Q: The target is the N-terminal domain-containing tRNA(Ile)-lysidine/2-thiocytidine synthase protein from Methanopyri: MRRKVRECLERTGHPRPGSKIVVAMSGGKDSFATAYGLVELSEEEDWKVIGAHVIVETEAGEIEARDVVEEQAELLGIDVHVLKPSKTVEEAAEEMKARKPCYACRTLRRIELGRFSEDICADYIALGHTLDDAAATVILSLLTGAPRIKVLGYVGSGRRPLLLRPLVRCPEEVTEELVNEVGVDTVATEEVCPYRSGEDLRDVVSDFLDEVERRIPTVKGNVVGTALRTISGR

The starting minibinder is: MEDEEDEYAEKLLERMEELQEDDDSGPSFRVTRFREDGKVYFRFYDPSGDEVFTFEAYSDLFREFLAYNFGFDV

A model of the two together, with the target as the first chain:
């Protein structure tokens, strides 16, 4: 099980020795697996791995993940920095007239992660995206009529800190198996997020892919692989 | 005065296009600008043409969004 996570990380465009990597820790299984794999390789690769957890404050109260994240960081032997936006999700959503609160939530989390990472001169922000996320992104781009097929990559382009997605070709089942093997507590988004409706198009796509996977076990890898060949084959 | 604001707003549109080229965490947005009640706004649309959010151009939240454009995973 740990071997599969390591194999996914080894496919990532490797951060150079001496790299400072901020790992976004939500308390979920995928962010934990990302942090776990980075820490496991950090001594060999000469990486500095630092955890960051963004507080999500709603009108219904703070989403409760902090204690879980702190336990995860202690288990991993890394520092975790708790970051608190100046606005609640609802305040940001109102200001930006967001159709869904989730846009505001992601905006606030990215601002805090980016600001913190710049303040400490980090080279990367590591996110816990999986193969399931990559496959859903491909299908969403097709269903919404995007001008191009979107496939999540291992390393973002642009200015520092760069996005790093070490597990973006790793099935979500692998991250869940790691969490079970380690025996660490995690947080499920549907248990703590007041904005989950189940009607989001991404949720529909994810459920569809899970259903097809029962018949075609390789479907998520097929979706991503075909999309990558299509983008690069012309 | 409005000419100067319009020129600056066009520079902000250019900046947003650059940020979207550098951010591969989700779908690209189409962005338009408009003026309402003397204020400049940027309206974002998903690829299907649906409006998803709108920023007041000179707000602190928008400045932070531009600086750290990591907020839009799909």
């Amino acid at each position: 099980m740990r071997r599969k996570v390591r194999e996914c990380l080894e496919r990532t465009g490797h951060p150079r020795p001496g790299s400072k990597i901020v790992v976004a820790m939500s308390g979920g299984k995928d962010s934990f697996a990302t942090a776990y794999g980075l820490v496991e390789l950090s001594e060999e690769e000469d990486w500095k791995v630092i955890g960051a957890h963004v507080i999500v404050e709603t009108e219904a109260g703070e989403i409760e993940a902090r204690d879980v994240v702190e336990e995860q960081a202690e288990l991993l032997g890394i520092d975790v920095h708790v970051l608190k936006p100046s606005k609640t999700v609802e305040e940001a959503a109102e200001e930006m007239k967001a159709r869904k609160p989730c846009y505001a939530c992601r905006t606030l989390r990215r601002i805090e992660l980016g600001r913190f990472s710049e303040d400490i001169c980090a080279d990367y922000i590591a996110l816990g995206h999986t193969l399931d996320d990559a496959a859903a992104t491909v299908i969403l781009s097709l269903l919404t009529g995007a001008p191009r097929i979107k496939v999540l990559g291992y390393v973002g382009s642009g200015r520092r800190p760069l996005l790093l997605r070490p597990l973006v070709r790793c099935p979500e089942e692998v991250t869940e198996e790691l969490v079970n093997e380690v025996g660490v507590d995690t947080v499920a988004t549907e248990e703590v997020c007041p904005y989950r409706s189940g009607e989001d198009l991404r949720d529909v796509v994810s459920d569809f892919l899970d259903e097809v996977e029962r018949r075609i076990p390789t479907v998520k890898g097929n979706v991503v692989g075909t999309a990558l060949r299509t983008i690069s084959g012309r | 005065m409005e000419d100067e604001e319009d020129e600056y707003a066009e520079k902000l549109l250019e900046r947003m296009e650059e940020l979207q080229e550098d951010d591969d965490s989700g779908p690209s947005f189409r962005v338009t600008r408009f003026r309402e009640d003397g204020k400049v706004y940027f309206r974002f649309y998903d690829p299907s043409g649906d409006e998803v959010f709108t920023f007041e151009a000179y707000s602190d939240l928008f400045r932070e969004f531009l600086a750290y454009n990591f907020g839009f995973d799909v």

How does it sit?

A: Structures and outcomes here are computed predictions, not measurements. Positions up to 74 are the binder's, and higher ones the target's. Strand 3 pairs its backbone with M96 and R99, helix 2 lies against I111, R115 and E118, and loops reach R99, T144, A146 and K150.

Q: Loop residue S25 grazes L152, L163 and R165, while A67 in helix 2 hydrogen-bonds to R159 through its backbone. How does S25E/A67R fare?

A: About equally, by prediction, so the start remains the running best. The pose shifts, with E25 forming a salt bridge to R165 and R67 to E118. Repulsion between R67 and nearby R159 may offset these gains.

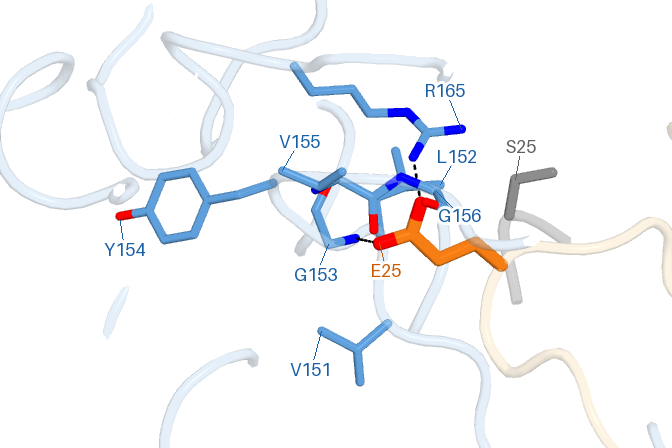
S25E near target L152, G153 and R165, with the old side chain gray, the new one orange and target residues blue. Dashes in these pictures mark polar contacts in a single prediction; the text follows the consensus of the predictions, so the two can differ.

Q: Loop residue D24 brushes K150 and L152. Does binding rise after D24P?

A: Yes, predicted binding rises, making this the running best. P24 forms a backbone hydrogen bond with V151, perhaps because proline stiffens the loop in a suitable shape.

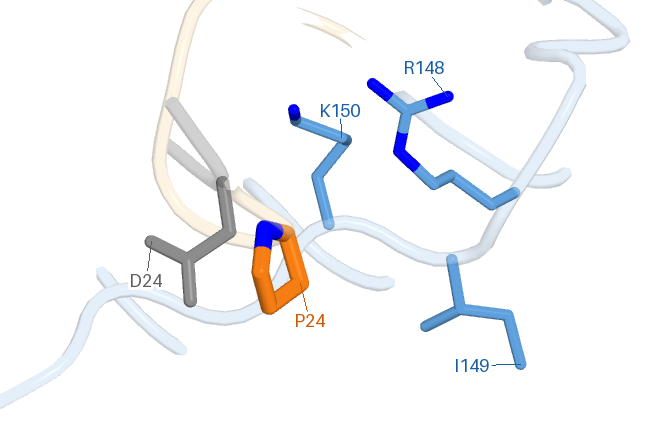
D24P beside target R148, I149 and K150.

Q: V52 in strand 3 pairs with R99's backbone and rests on Y103. Is V52A an improvement?

A: No, a predicted regression. Alanine keeps both contacts, but elsewhere the links to T144, A146 and K150 give way to others. The local contacts don't explain the loss.

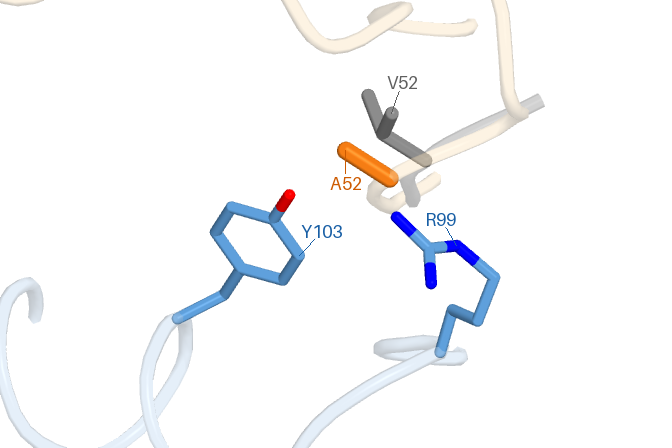
V52A with target R99 and Y103.

Q: In the loops, Q20's backbone bonds to R148, and P47 sits against T144 and A146. What is the outcome of Q20V/P47E?

A: Severely impaired binding is predicted. V20 only skims R148 and K150, E47 moves to L140, and the backbone bonds from G26 to K150 and S48 to T144 disappear. Either change could be disturbing the loops.

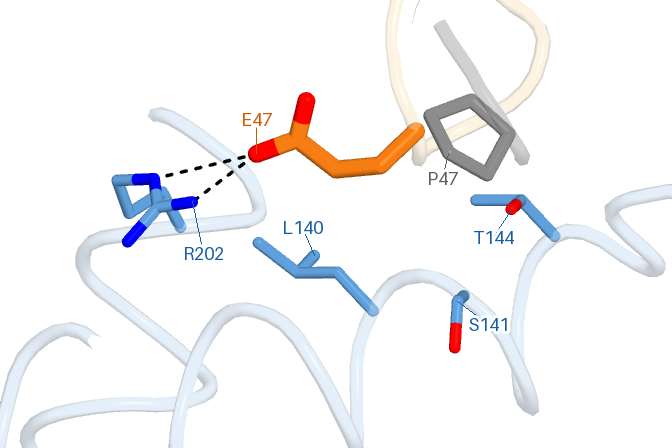
P47E among target L140, S141, T144 and R202.

Q: P47 has those same neighbours, and L61 in helix 2 leans on E95. What is the impact of P47K/L61M?

A: Modelled binding strength decreases. K47 adds contact with P147 and M61 with A92, but S48 again loses T144. Proline may help shape this loop, though neither change is isolated.

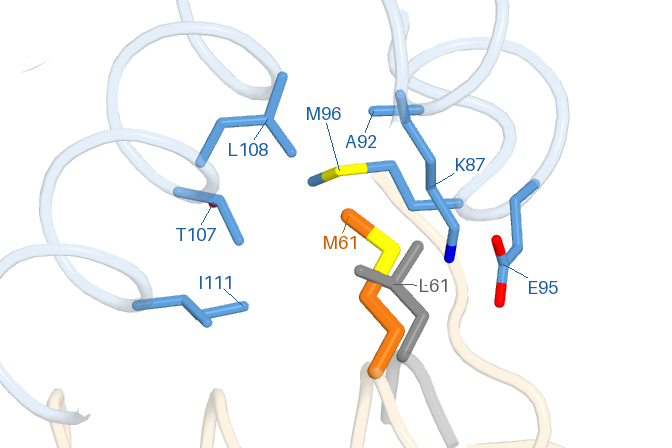
L61M near target A92, E95 and M96.

Q: S25 touches L152, G26's backbone bonds to K150, E64 meets I111 and R115, and A67 now has no steady partner. What happens in S25E/G26Y/E64D/A67R?

A: Binding likely goes up, and this mutant becomes the running best. E25 pairs with R109, while Y26 lies against Y103 and R106 and hydrogen-bonds to T107. D64 keeps the old contacts, and R67 pairs with E118. Tyrosine plausibly covers surface that glycine cannot reach, but the credit belongs to the set.

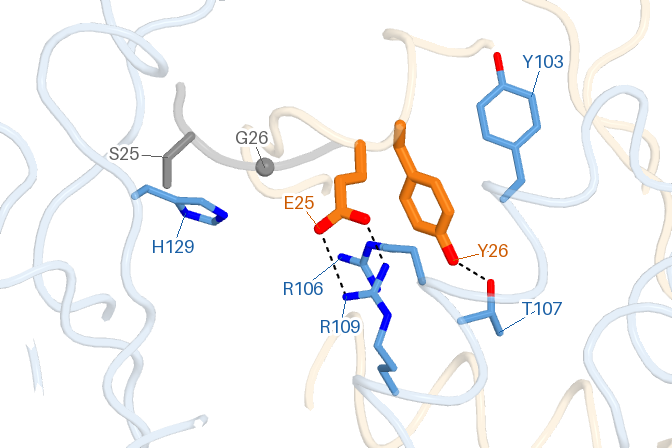
S25E and G26Y with target Y103, R106, T107 and R109.

Q: In helix 2, L66 has no lasting target contact, and N69 hydrogen-bonds to R106. How does L66A/N69E fare?

A: Better, by prediction, so both changes carry forward. A66 still has no partner, while E69 forms a salt bridge with R106. An acid suits this arginine-rich patch, although the alanine could contribute indirectly.

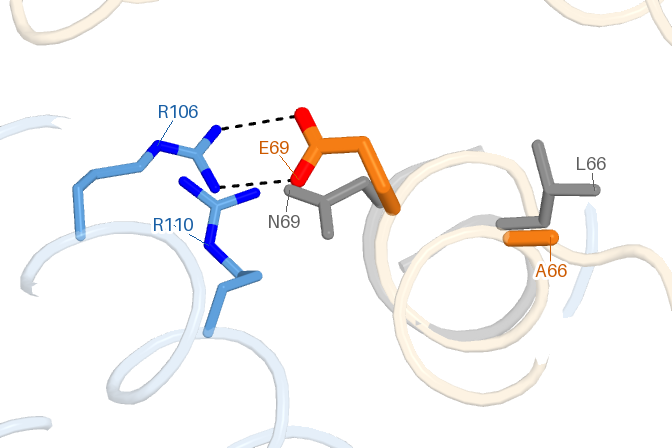
L66A and N69E with target R106 and R110.

Q: V52 still meets R99 and Y103. Does binding rise after V52A on this background?

A: No, predicted binding stays flat, and valine stays. Alanine again keeps both contacts. Its earlier cost apparently depends on the rest of the binder.

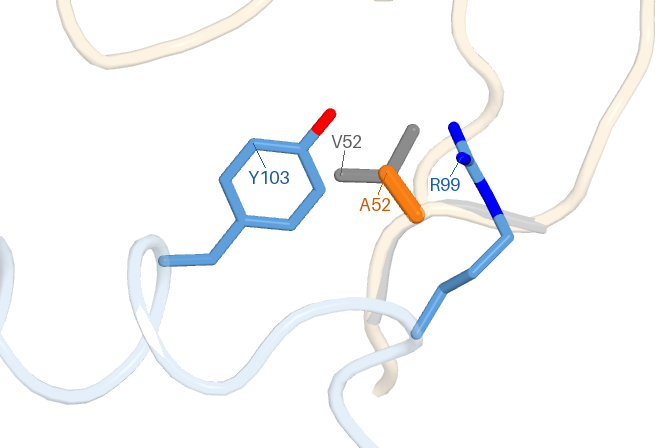
V52A beside target R99 and Y103.

Q: Q20's backbone still bonds to R148. Is Q20V alone an improvement?

A: No, a large predicted regression. V20's backbone bonds to K150 instead, and D22 loses its hold on R148, K150 and V151. Branched, nonpolar valine may favor a loop shape that displaces D22.

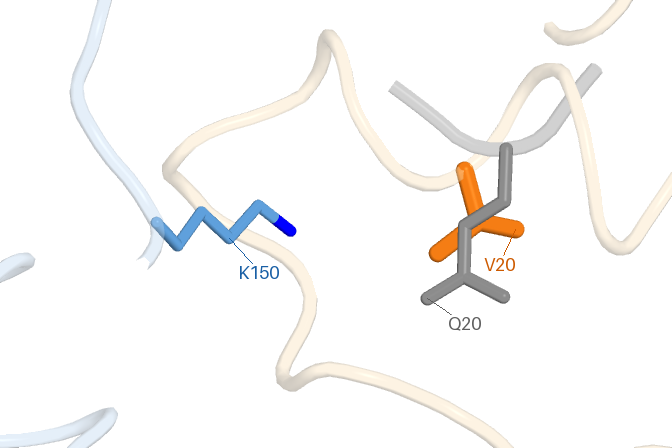
Q20V next to target K150.

Q: D22 engages R148, K150, V151 and R165, and D23 meets R106, R110 and K150. P47 touches G145 and A146, and E51's backbone bonds to R99. What is the outcome of D22Y/D23S/P47D/E51P?

A: Binding is predicted to be badly impaired. Y22 has no steady partner, S23 and P51 hardly reach the target, and D47 shifts to T144. Losing the aspartates' salt bridges is a likely cause, though the other changes may add to it.

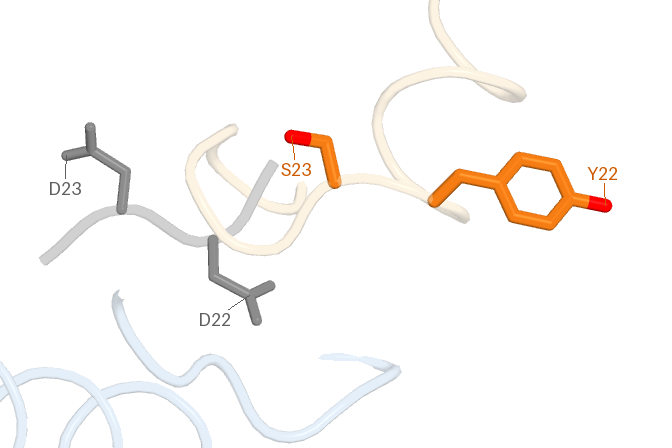
D22Y and D23S, with no target residue close enough to be drawn.

Q: Loop residue P27 rests against Y103. What is the impact of P27Y?

A: Computed binding strength decreases sharply. Y27 leaves Y103 and merely grazes K150 and R202, while D22 lets go of R148, K150 and V151. Proline's rigid ring probably helps position the whole loop.

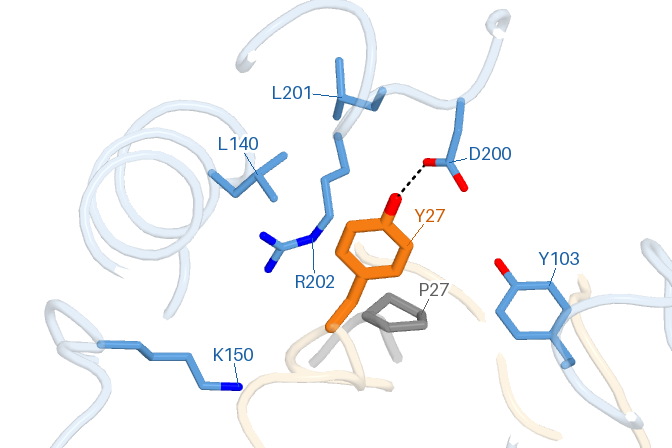
P27Y among target Y103, K150 and R202.

Q: Loop residue S48 now has no stable contact. What happens in S48E?

A: Binding likely stays put, so serine is kept. E48 just brushes T144 and finds no charged partner, which may be why it adds nothing.

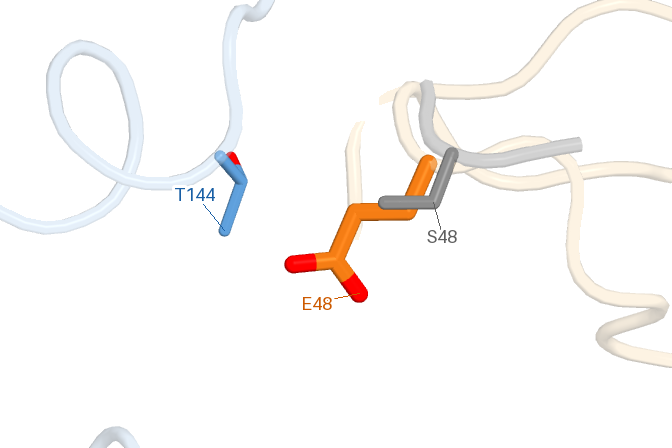
S48E near target T144.

Q: Q20 bonds to R148, and F53 in strand 3 nestles against M96, A98 and Y103. How does Q20L/F53K fare?

A: Far worse, by prediction. L20 only skims K150, and D22 trades its partners for T137 and R202. K53 hydrogen-bonds to T107 but loses Y103. The loop disruption echoes Q20V, and lysine may also suit this nonpolar patch poorly.

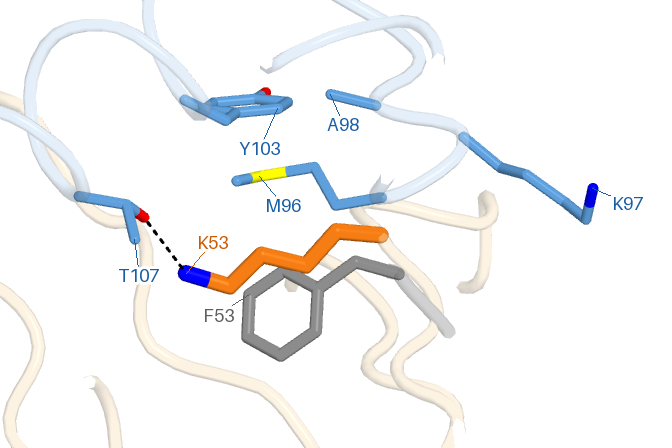
F53K with target M96, A98, Y103 and T107.

Q: D23 pairs with R106 and R110, and Y26 contacts Y103, R106, T107 and K150. S28 grazes A146, P147 and K150, and F72 brushes R159. Does binding rise after D23E/Y26F/S28E/F72V?

A: No, predicted binding falls steeply. E23 adds a salt bridge to R165 and E28 one to K150, but F26 lacks the hydroxyl that bonds to T107, V72 has no steady contact, and D22 loses R148 and R165. New charge pairs apparently cannot make up for these losses.

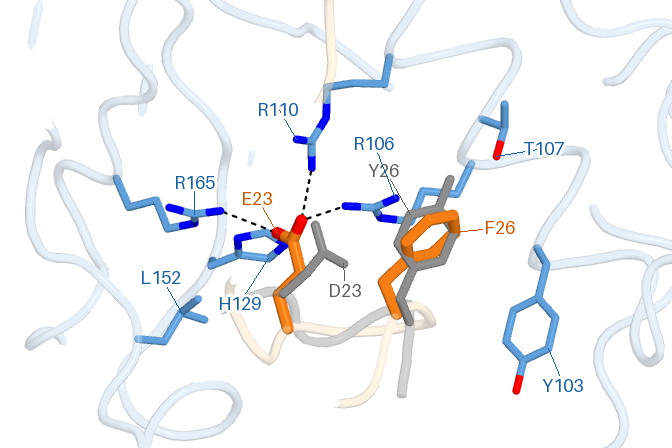
D23E and Y26F with target Y103, R106, T107, R110 and R165.

Q: E25 meets R106 and R109, P27 touches Y103, F53 lies on M96, A98 and Y103, and L61 on E95. Is E25L/P27I/F53Y/L61A an improvement?

A: No, a large predicted regression. Y53 gains hydrogen bonds to Y103 and T107, and I27 reaches R106, but L25 loses the salt bridge and A61 loses contact. The pose shifts and D22 again slips from its site. Replacing P27 may contribute, as P27Y suggests.

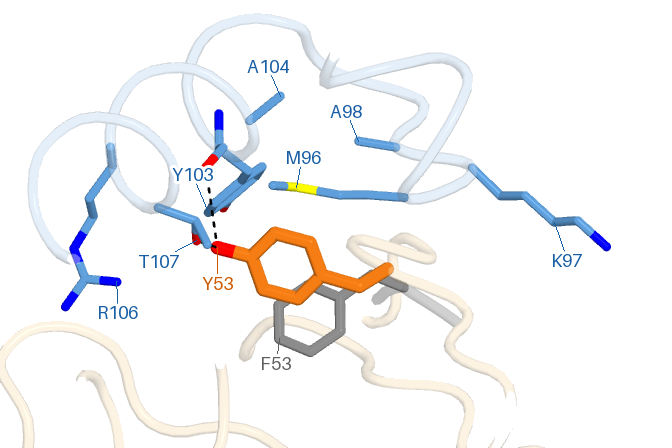
F53Y near target M96, A98, Y103 and T107.

Q: Which design is best overall?

A: The one carrying D24P/S25E/G26Y/E64D/L66A/A67R/N69E, predicted to bind far better than the start, with a confidently modelled interface: MEDEEDEYAEKLLERMEELQEDDPEYPSFRVTRFREDGKVYFRFYDPSGDEVFTFEAYSDLFRDFARYEFGFDV

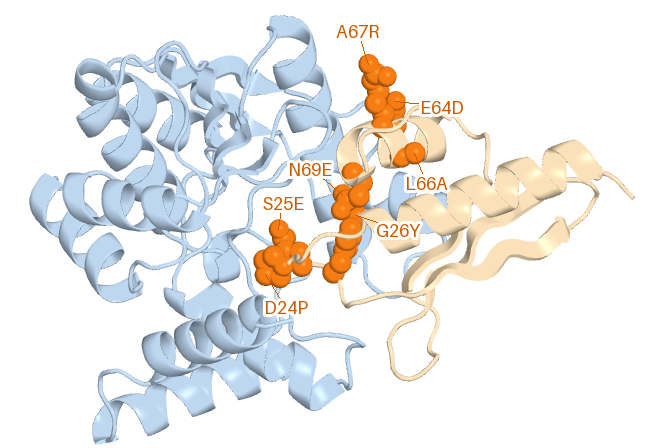
The final complex, with the target pale blue, the binder pale orange and changed side chains as orange spheres.

Q: What does this target want from a binder?

A: The predictions favor an acidic, well-shaped loop against its basic surface: D22 at R148, D23 at R106 and R110, and E25 at R109. They favor proline at 24 and 27, glutamine at 20, and tyrosine at 26 to meet Y103 and T107. Strand 3 keeps its backbone pairing, with aromatic F53 against M96 and Y103. Helix 2 offers acids to R115 and R106 from 64 and 69, and Y68 to I111 and E118. Only the preferences at 20, 24 and 27 rest on single changes; the others are inferred from combinations or contacts.

The predictions argue against valine or leucine at 20, bulky replacements for P27 and, less certainly, charges at 47. Above all, they disfavor changes that pull D22 from R148, even when new contacts appear elsewhere.